# Substitutions in a minibinder against a MoaD/ThiS family protein

A methionine stands out in the target's C-terminal tail, the last large side chain before a threonine and two glycines. The target is a MoaD/ThiS family protein from unclassified Chloroflexota, and the binder is an 86-residue minibinder built around β-strands. All structures and binding effects here are computed predictions and may be mistaken.

Target sequence: MIFHMTKEDVVHLTVEFTGIAKDIAGQKEILIEMASEDTYHHVVSRLAELYPNLVNILIAPDKKNFLSSNLFIINDEMTEPIFIMDKHPRDGDRLTLLSVMTGG

Starting binder: MRKLVQDSNYPNGSSLRVFEENGKFTAEVKTKKKKQVFDLPIKKEPNSIPKFGFVEKRDNIYVFAFDLSKKIVYIIGPGKFIEIKL

Modelled complex:
């Protein structure tokens, strides 16, 4: 099988945790590898696998979506929040998990 | 006379209060470090009040307004006003 020879099919992401997510994860950030066809839904699922204690606090029970008011921003830019989770992350992106304080 | 449309207090001691007057919104955000007032250039629609929130990042406060009826998210921060279509 030659699938392991196609490194261009791998997307490398840094996921940065903030607030209570940082406390639960026990670390500031993590490097993960995703397939190039993976969406932000798959990134959330990967975080649920790696950090089960985020489920029902920041990650929905379906393990594919955030609970409302939680989102990624890209490369530290508040102008680039991710609301359409069917889109694909790009290789080298830094995704910061933010918790928007809402009411209530 | 302004009307209080959202009054939220959070476990970390911060708060968000949103007022409406004459179809315009003002947000008052209070954190442990500061209190800030935002004039929100968001026009009230007759049957739609956005759900408001905020985040503090590197000592800057950003107000989010989620208007699901228009499928728009507004972000208001230092020198920034952004509309994002969902």
């Amino acid at each position: 099988m030659i699938f392991h020879m196609t490194k261009e099919d791998v997307v490398h992401l840094t996921v940065e945790f903030t607030g209570i997510a940082k406390d639960i994860a026990g670390q500031k950030e993590i490097l993960i590898e995703m397939a190039s066809e993976d969406t932000y839904h798959h990134v959330v699922s990967r975080l649920a696998e790696l950090y089960p204690n985020l489920v029902n606090i920041l990650i929905a029970p379906d393990k594919k979506n955030f609970l409302s008011s939680n989102l990624f921003i890209i490369n530290d830019e508040m102008t680039e929040p991710i609301f359409i989770m069917d889109k694909h992350p790009r290789d080298g992106d830094r995704l910061t998990l933010l918790s928007v304080m809402t009411g209530g | 006379m302004r009307k209080l449309v959202q009054d939220s207090n959070y476990p970390n001691g911060s708060s968000l209060r949103v007022f409406e007057e004459n179809g315009k919104f003002t947000a008052e955000v209070k954190t442990k470090k500061k209190k800030q007032v935002f004039d929100l250039p968001i026009k009230k629609e007759p049957n739609s009040i956005p759900k408001f929130g905020f985040v503090e990042k590197r000592d800057n406060i950003y107000v989010f307004a989620f208007d699901l009826s228009k499928k728009i998210v507004y972000i208001i921060g230092p020198g920034k006003f952004i509309e994002i279509k969902l």

The binder meets the target's tail, V100 to G104, and a neighboring surface that includes I73, D76, M78, P81 and F83. Each variant is made from and compared with the parent sequence, the best design up to that point.

## The M78–F83 loop and the tail

The first variant is V73→D/I82→H. Binder V73 rests against target F83, and binder I82 against target T79. It underperforms in silico and yields no reliable pose. Both substitutions make nonpolar contacts polar, and a carboxylate beside a phenyl ring is probably costly, though their effects are not separated.

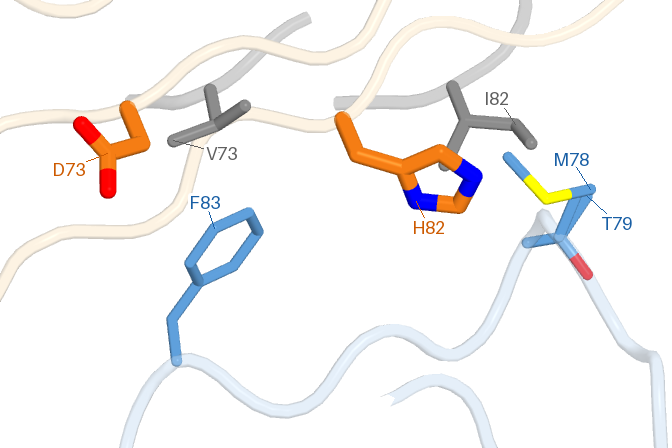
V73→D/I82→H near target M78, T79 and F83, with old side chains gray, new ones orange and target residues blue. Throughout, dashed lines are the polar contacts of just the one model drawn; the text goes by what most predictions agree on, which may be fewer bonds.

In Q6→M/G53→N, binder Q6 grazes target G103, while G53 lies lightly against target V100, M101 and T102. This variant also underperforms, and its placement is uncertain. An asparagine may crowd the tail where glycine leaves room, but the methionine could contribute too.

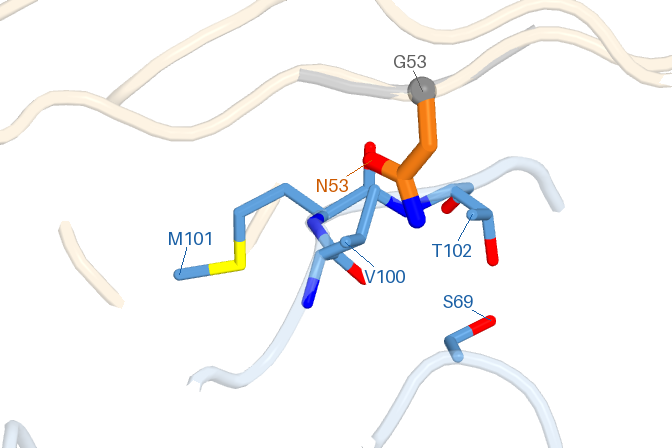
G53→N laid onto the parent's pose, near target S69, V100, M101 and T102.

I84→V shortens a binder side chain that contacts target P81 and F83. The computed result is level with the parent sequence, which is retained. Valine reaches the same residues, so the extra carbon of isoleucine appears dispensable.

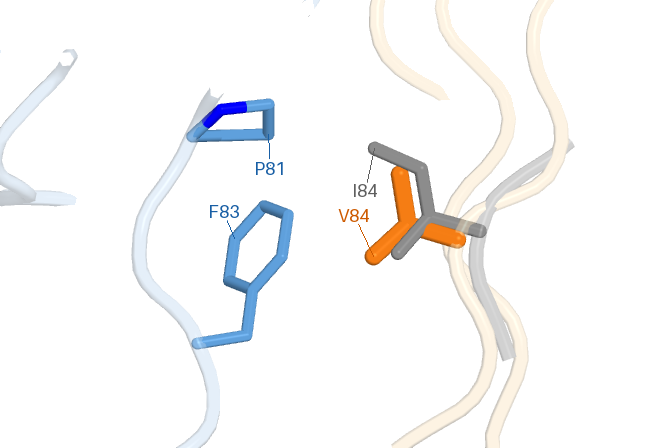
I84→V beside target P81 and F83.

## The strands along the tail

Binder F52 has only marginal contact with target M101 to G103, and F52→E replaces its ring with a charge. The variant underperforms by a wide margin, with no dependable pose. Such faint contacts do not explain the loss; the ring may instead support the binder's own fold.

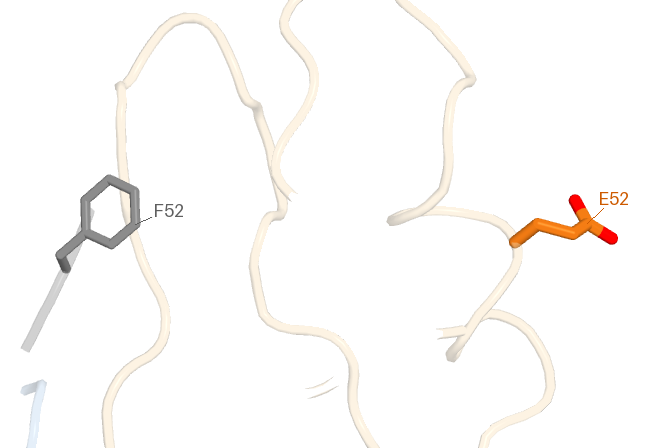
F52→E laid onto the parent's pose, with no target residue close enough to draw.

F52→Y adds a hydroxyl to the same ring. It performs on a par with the parent sequence and is not adopted. Y52 forms a backbone-to-backbone hydrogen bond with target G103, without evident benefit. Taken with the glutamate result, this suggests that the position suits an aromatic ring.

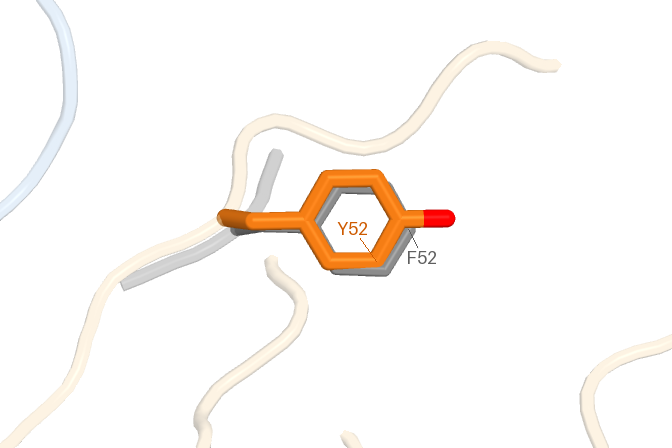
F52→Y, with no target residue close enough to draw.

F52→Y/F54→H also alters binder F54, which lies against target M101 and pairs with it through a backbone hydrogen bond. In silico, the pair greatly underperforms, and no trustworthy pose emerges. Since F52→Y alone is neutral, histidine is the likely cause: its smaller, polar ring is a poorer partner for methionine.

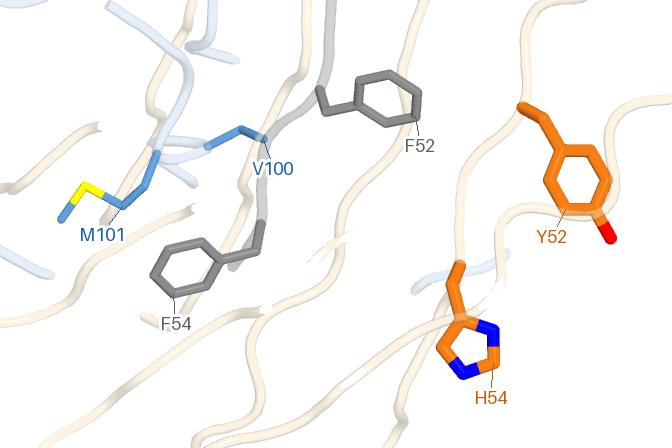
F52→Y/F54→H laid onto the parent's pose, near target V100 and M101.

G53→N is next tested alone, at the glycine that skirts target V100 to T102. It underperforms severely and cannot be placed with confidence. This substitution is therefore damaging by itself, perhaps because a side chain here obstructs the close approach needed for backbone pairing. Why the loss is milder alongside Q6→M is unclear.

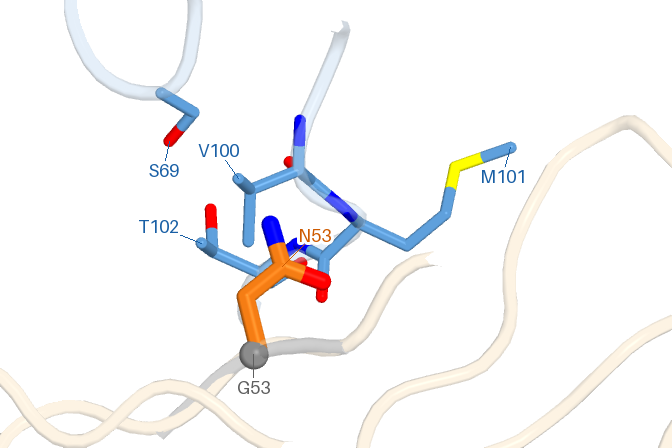
G53→N alone, laid onto the parent's pose near target S69, V100, M101 and T102.

V55→I enlarges a binder residue that brushes target L98 and S99. The parent sequence outperforms this variant, whose pose is unresolved. Both residues favor strands, so a shortage of space is a plausible explanation.

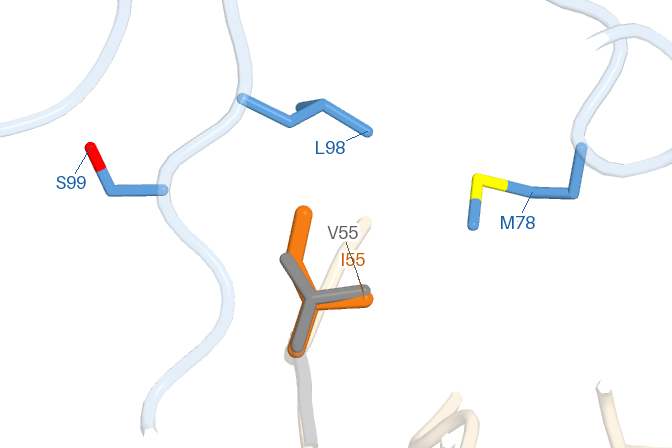
V55→I laid onto the parent's pose, near target M78, L98 and S99.

G53→K/F54→L changes both the binder glycine beside the tail and the ring against target M101. The variant underperforms heavily, again without a credible pose. Lysine may crowd the tail as asparagine seems to, while leucine gives up the aromatic face. Neither can be singled out.

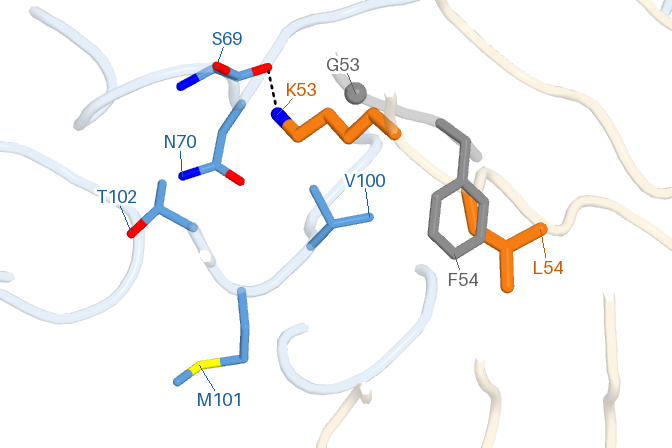
G53→K/F54→L near target S69, N70, V100, M101 and T102.

Binder Y10 lies against target M101 and T102 and hydrogen-bonds to their backbone. Y10→F, which removes only the hydroxyl, underperforms in silico. No firm pose is available, but the hydroxyl probably helps anchor the tail in a way the ring alone cannot.

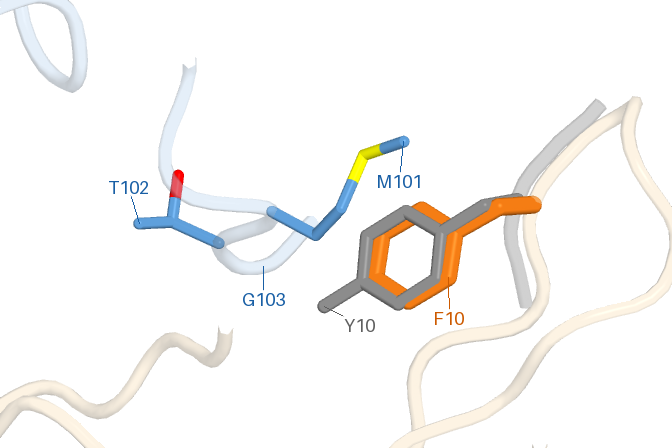
Y10→F laid onto the parent's pose, near target M101, T102 and G103.

S8→K/Y62→K places lysines at binder S8, which skims target G103 and G104, and Y62, which covers target M78. A large computed loss follows, and the binding geometry is indeterminate. Crowding at the tail's tip or loss of the ring over M78 could each be responsible.

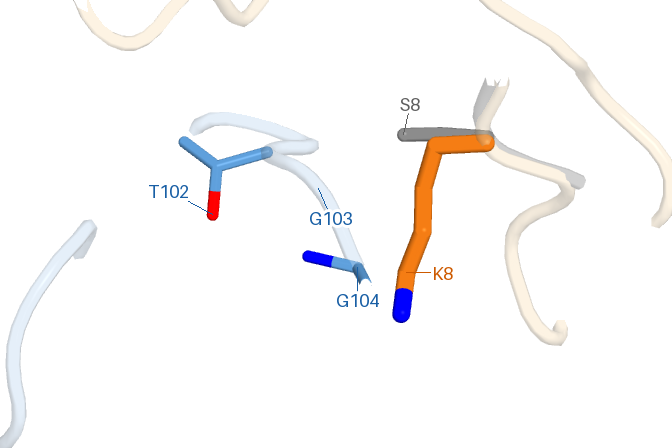
S8→K laid onto the parent's pose, near target T102, G103 and G104.

## The surface around I73, M78 and P81

In K57→F/I76→F, binder K57 contacts target I73 and M78 and forms a salt bridge with target D76, whereas binder I76 has no persistent target contact. The variant greatly outperforms in silico and becomes the parent sequence. F57 loses the salt bridge but lies against I73, D76 and M78 and extends to T96 and L98. F76 still makes no lasting contact. A ring filling this largely nonpolar patch is the likely explanation, although an indirect effect of F76 cannot be excluded.

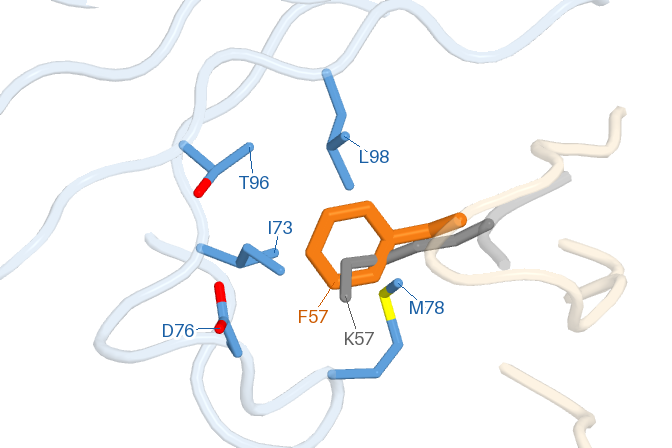
K57→F among target I73, D76, M78, T96 and L98.

K80→L replaces a binder lysine that only fleetingly meets target E77 and T79. It outperforms the parent sequence and is carried forward. L80 settles against target M78, suggesting that nonpolar cover for this methionine is worth more than a charge loosely placed near E77.

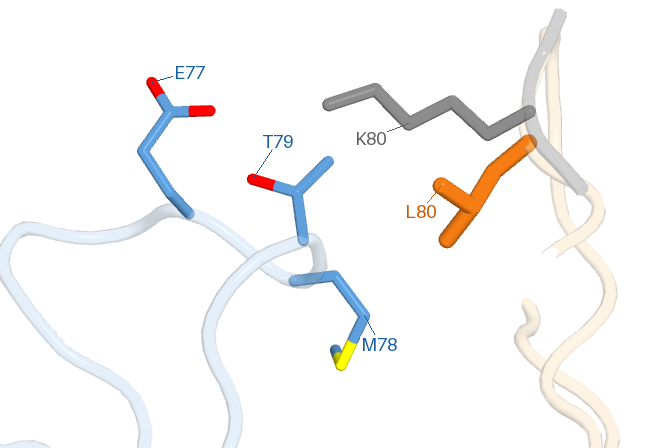
K80→L near target E77, M78 and T79.

N60→K/I82→L combines binder N60, which has no regular target contact, with I82, which touches target T79. This pair outperforms as well, and both substitutions join the parent sequence. K60 remains out of contact, while L82 reaches P81 in addition to T79. Leucine's different branching may fit the loop better, but it is not tested alone.

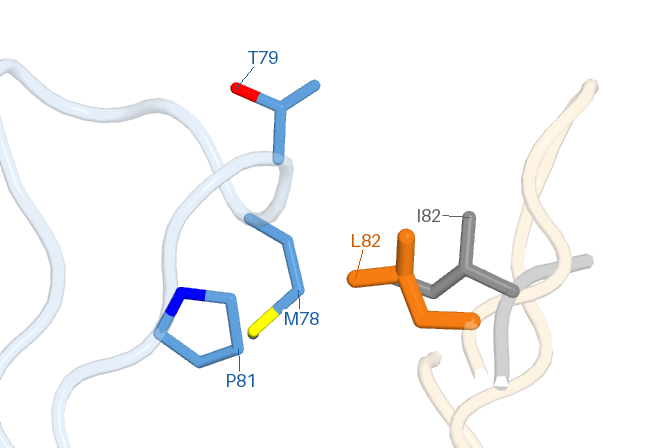
I82→L near target M78, T79 and P81.

Y62→M/I75→W alters binder Y62, against target M78, and I75, now against M78 and P81. The variant underperforms by a large margin and is set aside. M62 still touches M78, and W75 keeps the isoleucine's contacts while adding F83 and a hydrogen bond to the M78 backbone.

Elsewhere, binder K51, V55 and F57 gain contact with target G104, V100 and M78, respectively. However, binder Y10 loses its hydrogen bond to M101, F57 leaves D76, and F64 leaves L71. The bulky tryptophan may shift the whole interface, or the missing Y62 ring may matter; either way, the new contacts do not compensate.

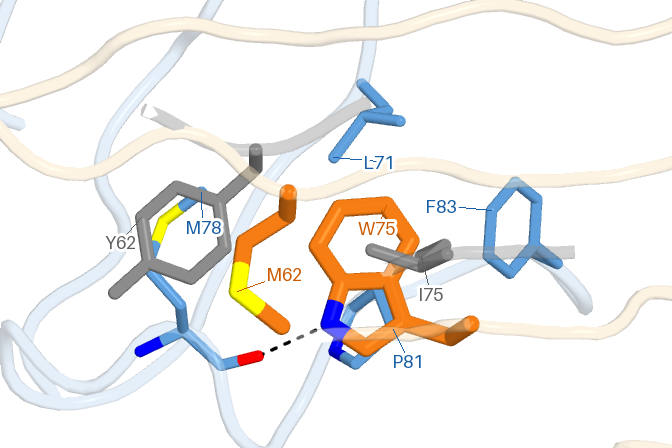
Y62→M/I75→W near target L71, M78, P81 and F83.

## Positions outside the contact surface

A27→S/F38→R changes binder strand residues that make no sustained contact with the target. In silico it matches the parent sequence, which stays in place. Neither new residue engages the target, consistent with the neutral result.

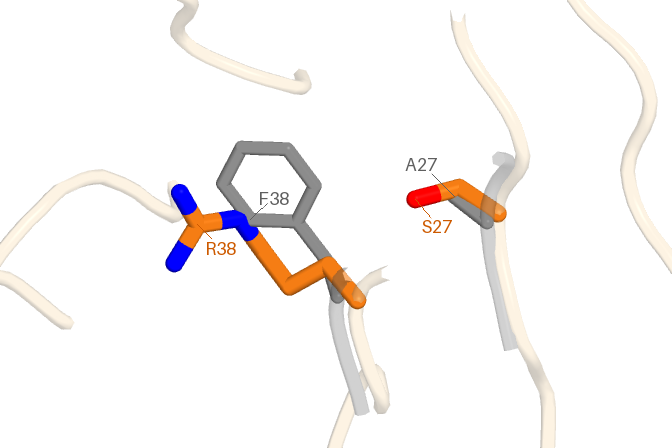
A27→S/F38→R, with no target residue close enough to draw.

K35→V/S69→T involves a binder strand residue and a binder loop residue, likewise without stable target contact. Computed performance is essentially unchanged, and the pair is not kept. V35 and T69 also stay clear of the target, which probably explains the tolerance.

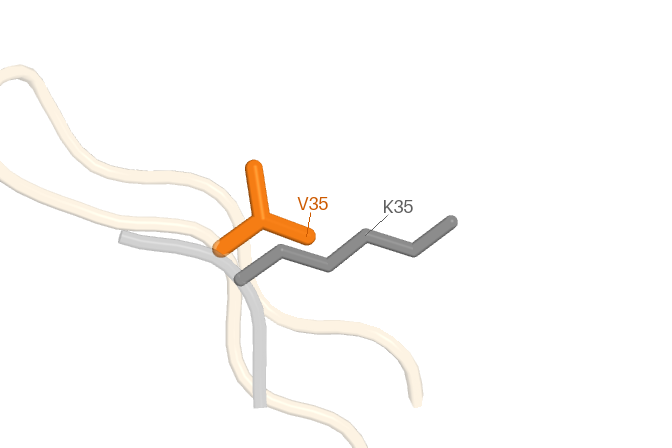
K35→V, with no target residue close enough to draw.

## The interface as a whole

The best design carries K57→F/N60→K/I76→F/K80→L/I82→L. It far outperforms the starting binder in silico, and its interface is predicted with confidence.

Final binder: MRKLVQDSNYPNGSSLRVFEENGKFTAEVKTKKKKQVFDLPIKKEPNSIPKFGFVEFRDKIYVFAFDLSKKIVYIFGPGLFLEIKL

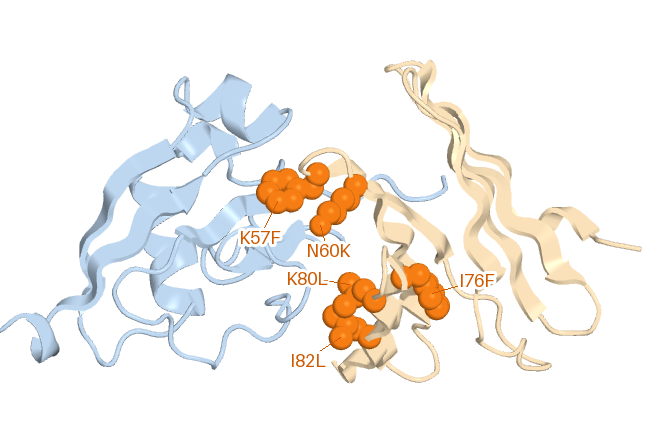
The final complex, with the target pale blue, the binder pale orange and side chains that differ from the start as orange spheres.

Along the target's tail, the predictions favor a close fit with backbone hydrogen bonds. That means a tyrosine at binder position 10, glycine at 53, and phenylalanine at 54, against M101. Position 55 does better with valine than isoleucine, and position 52 accepts phenylalanine or tyrosine.

Across the adjoining surface, they favor nonpolar side chains. Binder F57 covers target I73, T96 and L98, while Y62, F64, I75 and L80 surround target M78, and F66 meets V100 and T102. Binder L82 lies against target T79 and P81, and V73, L86 and either isoleucine or valine at 84 cover target F83. At the rim, binder R58 forms salt bridges with target E16 and D76 despite the nearby positive charge of R94, though its contribution is untested.

The predictions argue against adding a side chain at 53, removing the hydroxyl at 10, or placing glutamate at 52. Less certainly, because the evidence comes from paired substitutions, they also disfavor polar residues at 54, 73 and 82, loss of the ring at 62, lysine at 8 and tryptophan at 75.